# Mutating a nanobody against an McjB C-terminal domain protein

The target was the microcin J25-processing protein McjB C-terminal domain-containing protein from Sandaracinus amylolyticus, and the binder was a nanobody (VHH). All complexes were modeled, and every binding outcome was a prediction drawn from them rather than a measurement.

Target sequence, possibly one domain of the protein: MRYVALRIELAHRYRSDPLDALLTSLDGSSRRVPATREDVAEAIRLGERVARHWPVGSDTCLFRALARYALLHEAGHAPRFVMGIDEDDVAKGHAWVELAGVPFLEPRSPRFRRTLEHPPRA

Starting design: QVQLQESGGGLVQAGGSLRLSCAASGYTFHIYLMGWYRQAPGKEREFVAAIVFTGITFYADSVKGRFTISRDNAKNTVYLQMNSLKPEDTAVYYCAAVGAGRFGADYWGQGTQVTVSS

Structure prediction before any mutation:
Amino acid sequence: MRYVALRIELAHRYRSDPLDALLTSLDGSSRRVPATREDVAEAIRLGERVARHWPVGSDTCLFRALARYALLHEAGHAPRFVMGIDEDDVAKGHAWVELAGVPFLEPRSPRFRRTLEHPPRA
Amino acid sequence: QVQLQESGGGLVQAGGSLRLSCAASGYTFHIYLMGWYRQAPGKEREFVAAIVFTGITFYADSVKGRFTISRDNAKNTVYLQMNSLKPEDTAVYYCAAVGAGRFGADYWGQGTQVTVSS
């Protein structure tokens, strides 16, 4: 399954690459598997269910967001990777992905002050 | 493992200024955020200021406009310029760092005393 393979690869690469370089490399991937937004969402939902029951490395919002970003990009969409921190407690944060400015597969809209966006805004 | 070393604390009169420094060493590759917390005697530790590696800053309301945080990413060092100091700023100031793989303070310094006299 592509999702699980991505999670393993991302866990390995995170040990050696800075986050901005890792995101840039995902943009340059030659792997293209066109799919609708809904088909990608279903593949991600399945893969995340598998990952909750199988230790493929750290199961954090960071690695979930990176895998979602990579799959959406490989499917021909234009995802945006976002990180933010809690305005009331800067030690709390979240990472997520957006399509056309809308959070993707988030149970509710994240309410975090944005600290990183990839690609960067102008 | 990350080590944090604070410096620059001391005694200053009200209205005066101090500049704190915090140098990070060790496995600093993925430090996402660095910042300052403070603890006055008999009080809980409170957030003061933080800066993300991208340069975005956060301040507690009580210090906004008087304190400025900055970061030298090449040196993994943050600075806290404290102006217009008040007796209520008296506290031990702690440097903190957060790694990008987790959201929560992972590393703390030993603290530096700031005392503001009237």

Numbering runs sequentially along each chain, not by an antibody scheme.

The starting design engaged the target with all three CDR loops. In CDR1, F29 lay against target S16, D17 and P18, H30 hydrogen-bonded to the target Y14 backbone, and Y32 reached target M83, I85 and T115. CDR2 gathered around target T115, while framework F47 met target V90. In CDR3, F103 rested on target C61, M83, G93 and H94, and the backbones of binder G101 and G104 hydrogen-bonded to target Y14 and A91, respectively.

## 1. A100M+G101A

A100M+G101A was predicted to be advantageous and became the best design so far. In CDR3, A100 had only grazed the target, whereas the longer methionine reached hydrophobic target L19. Binder A101 kept the backbone hydrogen bond to target Y14, packed against that residue and added a bond to target T60. Either mutation could have supplied the benefit, which came despite binder F58 losing contact with target T115.

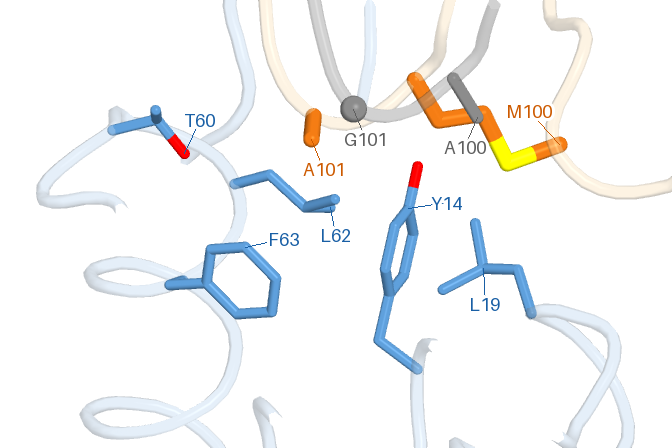
A100M+G101A, with old side chains in gray, new ones in orange, and target Y14, L19, T60, L62 and F63 in blue. Here and below, any dashes link polar atoms that lie close in one sampled model; some don't hold up in repeat predictions, and the text doesn't count them.

## 2. Y32N+A101I

Predicted affinity was about unchanged with Y32N+A101I, and the pair was not kept. In CDR1, asparagine gave up tyrosine's hydrogen bond to target T115 and most of its packing on M83 and I85. Binder I101 lost the bond to target Y14 but reached F63, and binder T54 gained target L116. Gains and losses may have canceled.

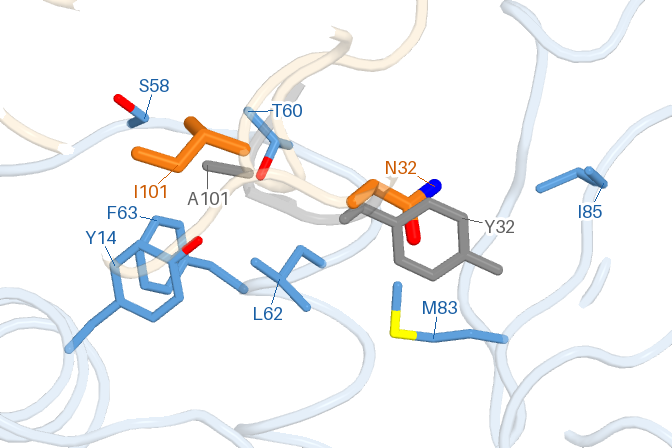
Y32N+A101I beside target Y14, T60, F63, M83 and I85.

## 3. M100K+G104M

M100K+G104M underperformed the best design so far in silico. Lysine only skimmed target L19, where methionine had packed, and brought a charge to a largely nonpolar patch. Binder M104 lost glycine's backbone hydrogen bond with target A91. The cost could not be divided between these CDR3 mutations.

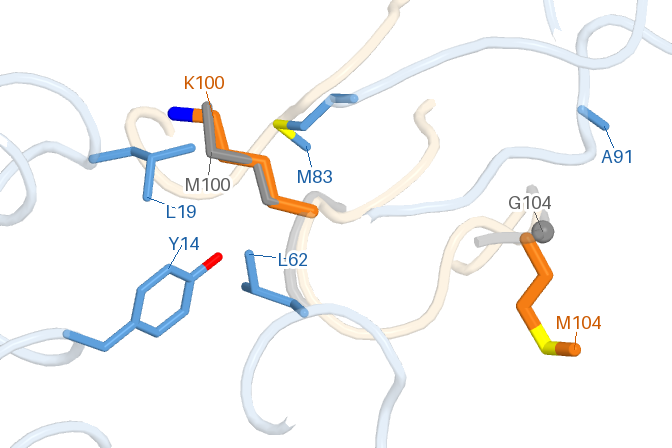
M100K+G104M near target Y14, L19, L62, M83 and A91.

## 4. Y27F+F58N

Y27F+F58N was expected to hurt binding severely. Previously, Y27 in CDR1 had hydrogen-bonded to the target R15 backbone, and F58 in CDR2 had covered target I85, V90 and R113. The mutant could not be placed reliably, so the loss of a hydroxyl at one site and an aromatic ring at the other remained only possible causes.

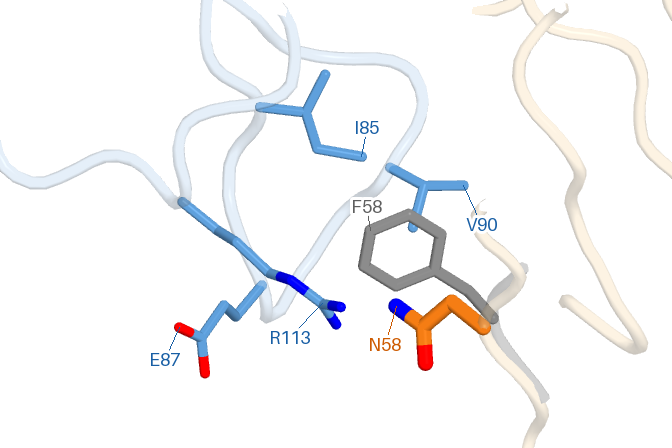
F58N laid onto the earlier design's pose, with target I85, E87, V90 and R113.

## 5. F58Y+F103K

With F58Y+F103K, predicted affinity was far lower, and no dependable binding geometry emerged. Binder F103 had lain against target C61, M83 and K92 through H94, a surface that a flexible, charged lysine might fit poorly. That was the more drastic chemical change, but the added hydroxyl at binder position 58 could also have contributed.

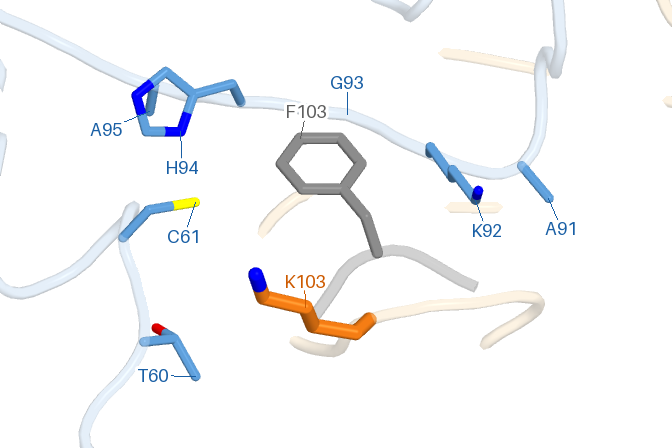
F103K among target T60, C61 and A91 through A95.

## 6. L33D+G104A

L33D+G104A was predicted to be damaging. In CDR1, aspartate lost leucine's hydrophobic contact with target V90, while binder A104 lost the backbone bond with target A91. The nanobody shifted, pulling its Y32 off target M83, I85 and T115. New contacts from binder F58 to target E87, and from binder V98 and G99 to target V90, apparently did not compensate.

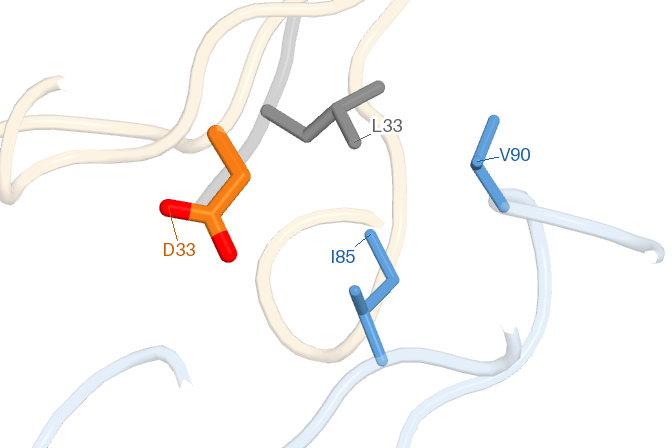
L33D beside target I85 and V90.

## 7. Y27W+H30V

The CDR1 pair Y27W+H30V underperformed by a wide margin in silico. Binder H30 had hydrogen-bonded to the backbones of target Y14 and D17 and packed against Y14 and P18, while binder Y27 had bonded to target R15. Valine has no polar side-chain group, and tryptophan is bulkier than tyrosine, but the modeled placement was too uncertain to show what mattered.

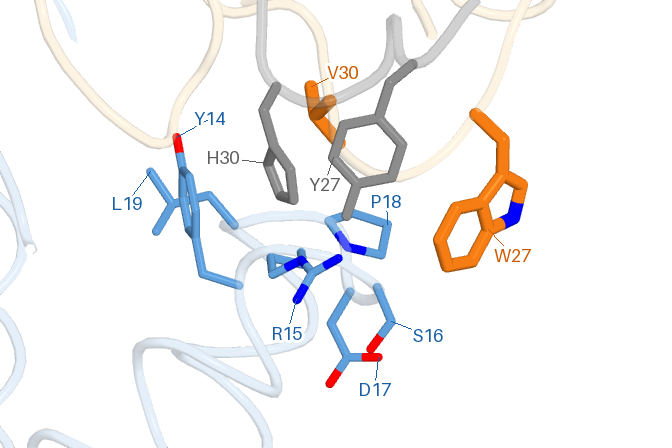
Y27W+H30V along target Y14 through L19.

## 8. I56P

I56P was predicted to be tolerated but was not carried forward. Isoleucine in CDR2 had leaned on target T115, whereas proline made no lasting contact. This suggested that the packing at binder position 56 was dispensable.

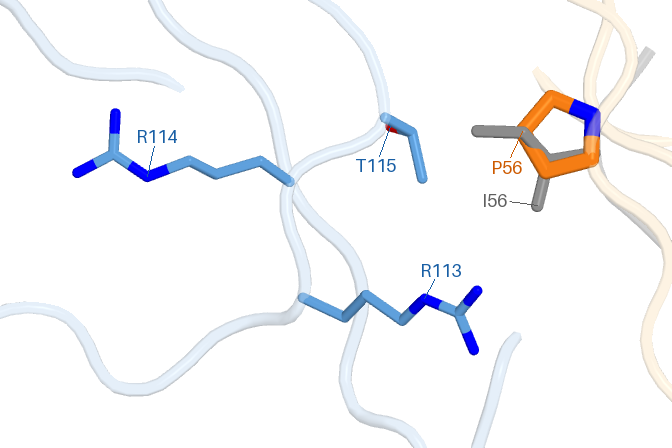
I56P near target R113, R114 and T115.

## 9. I56L+T57S

In silico, I56L+T57S ran about level with the best design so far and was set aside. Leucine retained target T115 and added R113, and binder T54 picked up target L116. Binder position 57 made no sustained contact as either residue. Extra packing along this part of CDR2 thus brought no clear predicted gain.

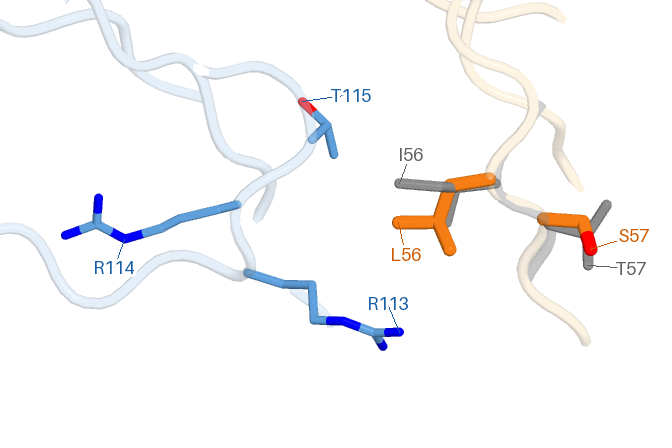
I56L+T57S alongside target R113, R114 and T115.

## 10. H30S+M100Y

Predicted affinity was lower for H30S+M100Y. The short serine lost all of histidine's steady contacts with target Y14, D17 and P18. Binder Y100 packed against target Y14 and L19, yet binder A101 lost its bond to target T60 and binder L33 left target V90. A gap at CDR1, a CDR3 disturbed by the larger ring, or both could have been responsible.

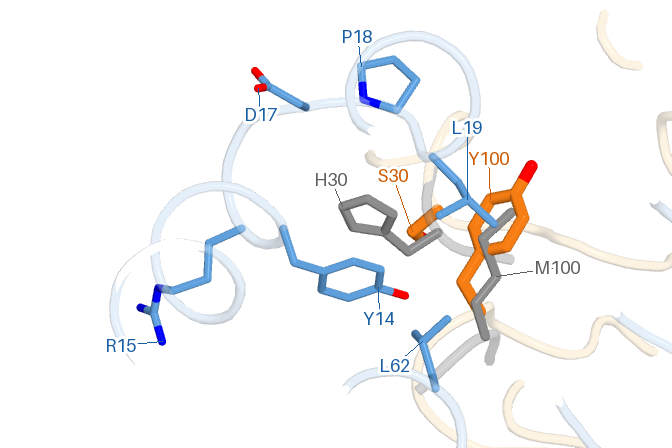
H30S+M100Y with target Y14, R15, D17, P18, L19 and L62.

## 11. V52L

V52L alone was expected to hurt. Leucine packed against target T115 just as valine had, but nearby binder T54 lost its hydrogen bond to the T115 backbone. The extra carbon probably nudged CDR2 out of the geometry that bond required.

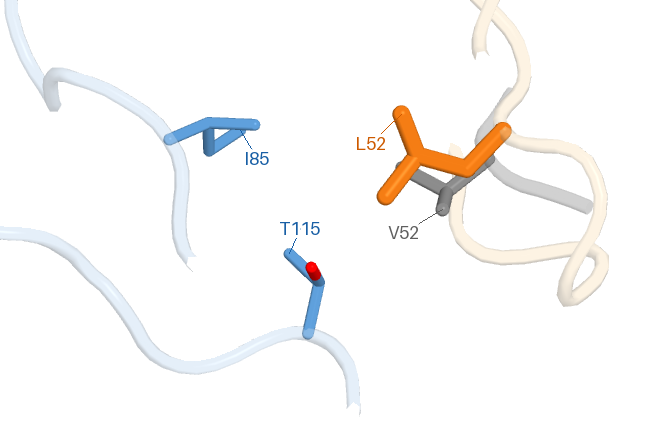
V52L next to target I85 and T115.

## 12. F58Q

F58Q left predicted affinity essentially unchanged and was not adopted. Glutamine kept contact with target V90 and traded the ring's packing on target I85 and R113 for hydrogen bonds to R113 and the E87 backbone. The backbone of binder T57 also bonded to target R113. Polar contacts seemed able to replace aromatic packing on this mixed surface.

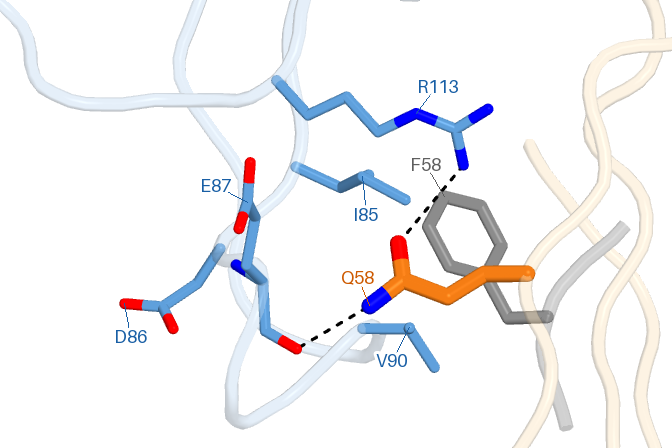
F58Q facing target I85, D86, E87, V90 and R113.

## 13. H30L+G104S

H30L+G104S outperformed the best design so far in silico, and both mutations were carried forward. Leucine retained only histidine's packing against target Y14, and serine lost glycine's backbone bond with target A91. Elsewhere, binder F29 gained target R15 and binder T54 gained target L116. The contacts did not fully explain the gain, but the lost hydrogen bonds were evidently not essential in the model.

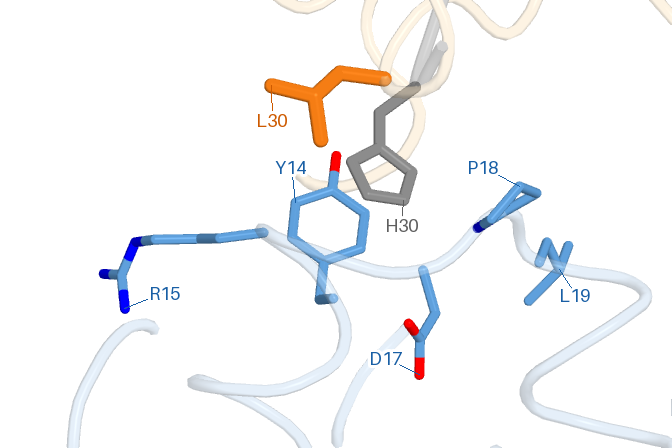
H30L beside target Y14, R15, D17, P18 and L19.

## 14. F29H

F29H was expected to help and joined the best design so far. Histidine preserved phenylalanine's packing on target S16, D17 and P18, and it exchanged packing on target R15 for hydrogen bonds to the Y14 and R15 backbones. The benefit belonged to this single CDR1 mutation, probably because a polar ring could both cover the surface and satisfy exposed backbone groups.

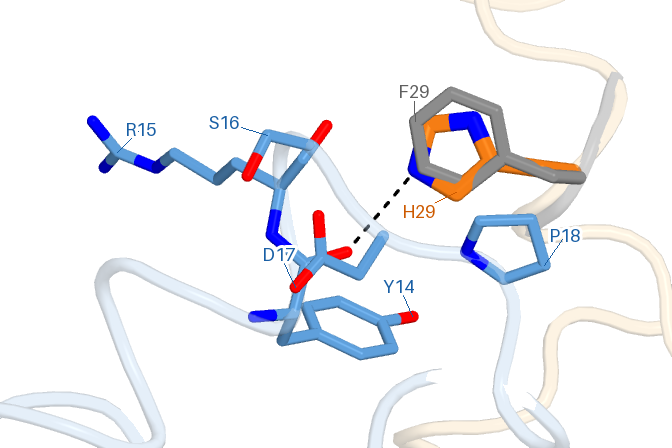
F29H against target Y14 through P18.

## 15. M34I+G99T

Predicted affinity was higher with M34I+G99T, and the pair was retained. Binder position 34 in CDR1 had no stable target contact before or after, and T99 in CDR3 merely brushed target Y14. However, binder Y32 gained packing on target T115, and binder A101 on target F63. The effect may have been indirect, with one or both β-branched residues adjusting the loops.

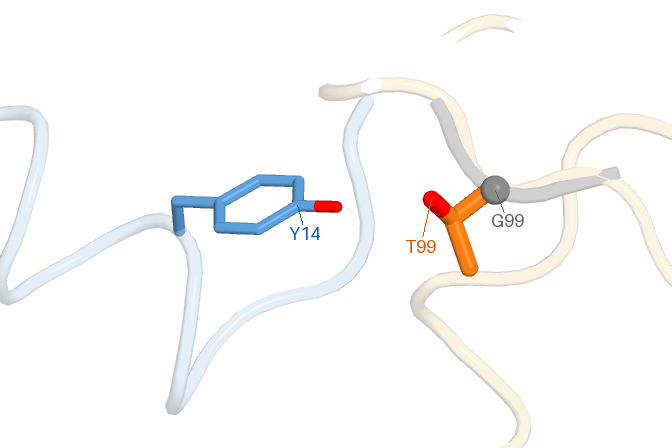
G99T near target Y14.

## 16. L30Y+M100L

L30Y+M100L was predicted to be severely damaging. Tyrosine still met target Y14, while binder L100 kept target M83 but exchanged L19 for Y14. Binder Y32, T54 and A101 lost their packing on target T115, L116 and F63, respectively. The loosening spanned all three loops, perhaps reflecting tyrosine's bulk or leucine's shorter reach than methionine.

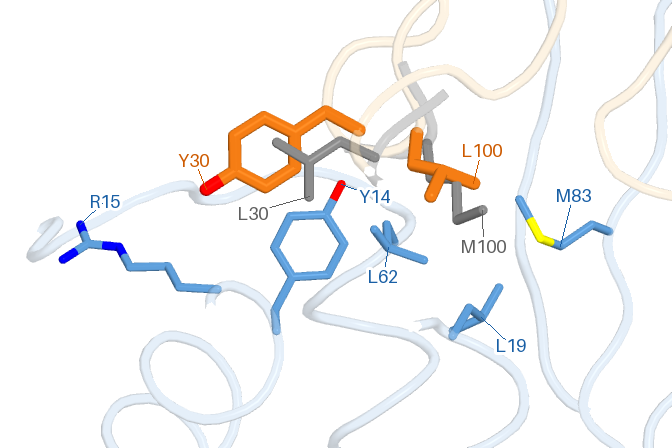
L30Y+M100L with target Y14, R15, L19, L62 and M83.

## 17. L30Y+S104F

In silico, L30Y+S104F underperformed the best design so far. Phenylalanine, like serine, hardly reached target A91. Binder Y30 added contact with target R15, but its neighbor H29 lost its bonds to the target Y14 and R15 backbones and its packing on S16. Tyrosine may have crowded the histidine, although that loss had not appeared in design 16 and L30Y was never tested alone.

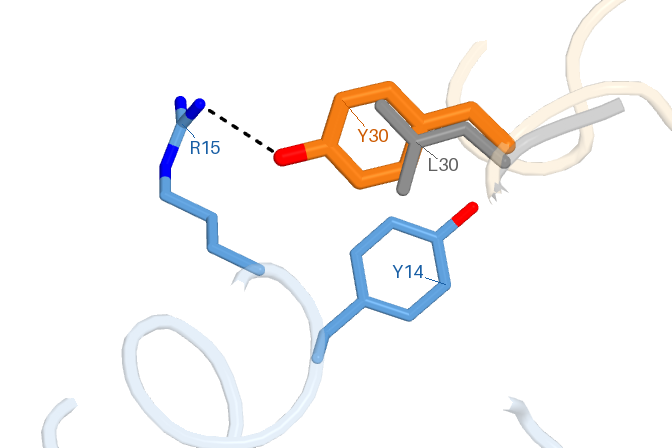
L30Y beside target Y14 and R15.

## The final design and what the target favored

Design 15 was the best overall, with far higher predicted affinity than the start and a confidently modeled interface. It carried F29H+H30L+M34I+G99T+A100M+G101A+G104S.

Final sequence: QVQLQESGGGLVQAGGSLRLSCAASGYTHLIYLIGWYRQAPGKEREFVAAIVFTGITFYADSVKGRFTISRDNAKNTVYLQMNSLKPEDTAVYYCAAVTMARFSADYWGQGTQVTVSS

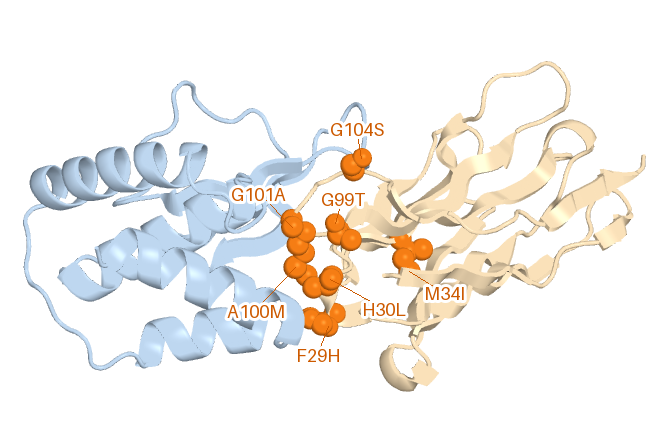
The final complex, with the target in pale blue, the binder in pale orange and side chains changed from the start as orange spheres.

Along target Y14 to P18, the predictions favored histidine at binder position 29, a ring able to hydrogen-bond to backbone, with leucine beside it at 30. In CDR3 they favored a long, flexible, nonpolar methionine at 100 reaching target L19 and M83, together with alanine at 101, whose backbone bonded to target Y14 and T60. Binder I34, T99 and S104 arrived in favorable pairs but made little or no direct contact.

The rest of the modeled interface relied on aromatic binder Y32, F53 and F103 around target M83, hydrophobic binder L33 and F47 on target V90, and compact binder V52 with hydrogen-bonding T54 at target T115. Binder position 56 was permissive, and 58 accepted either phenylalanine or glutamine.

The clearest single mutation to avoid was V52L. On evidence from pairs only, the predictions also disfavored aspartate at binder position 33, lysine at 100 or 103, leucine or tyrosine at 100, and valine, serine or tyrosine at 30. The same caution applied to phenylalanine or tryptophan at 27, asparagine or tyrosine at 58, and nonpolar side chains at 104.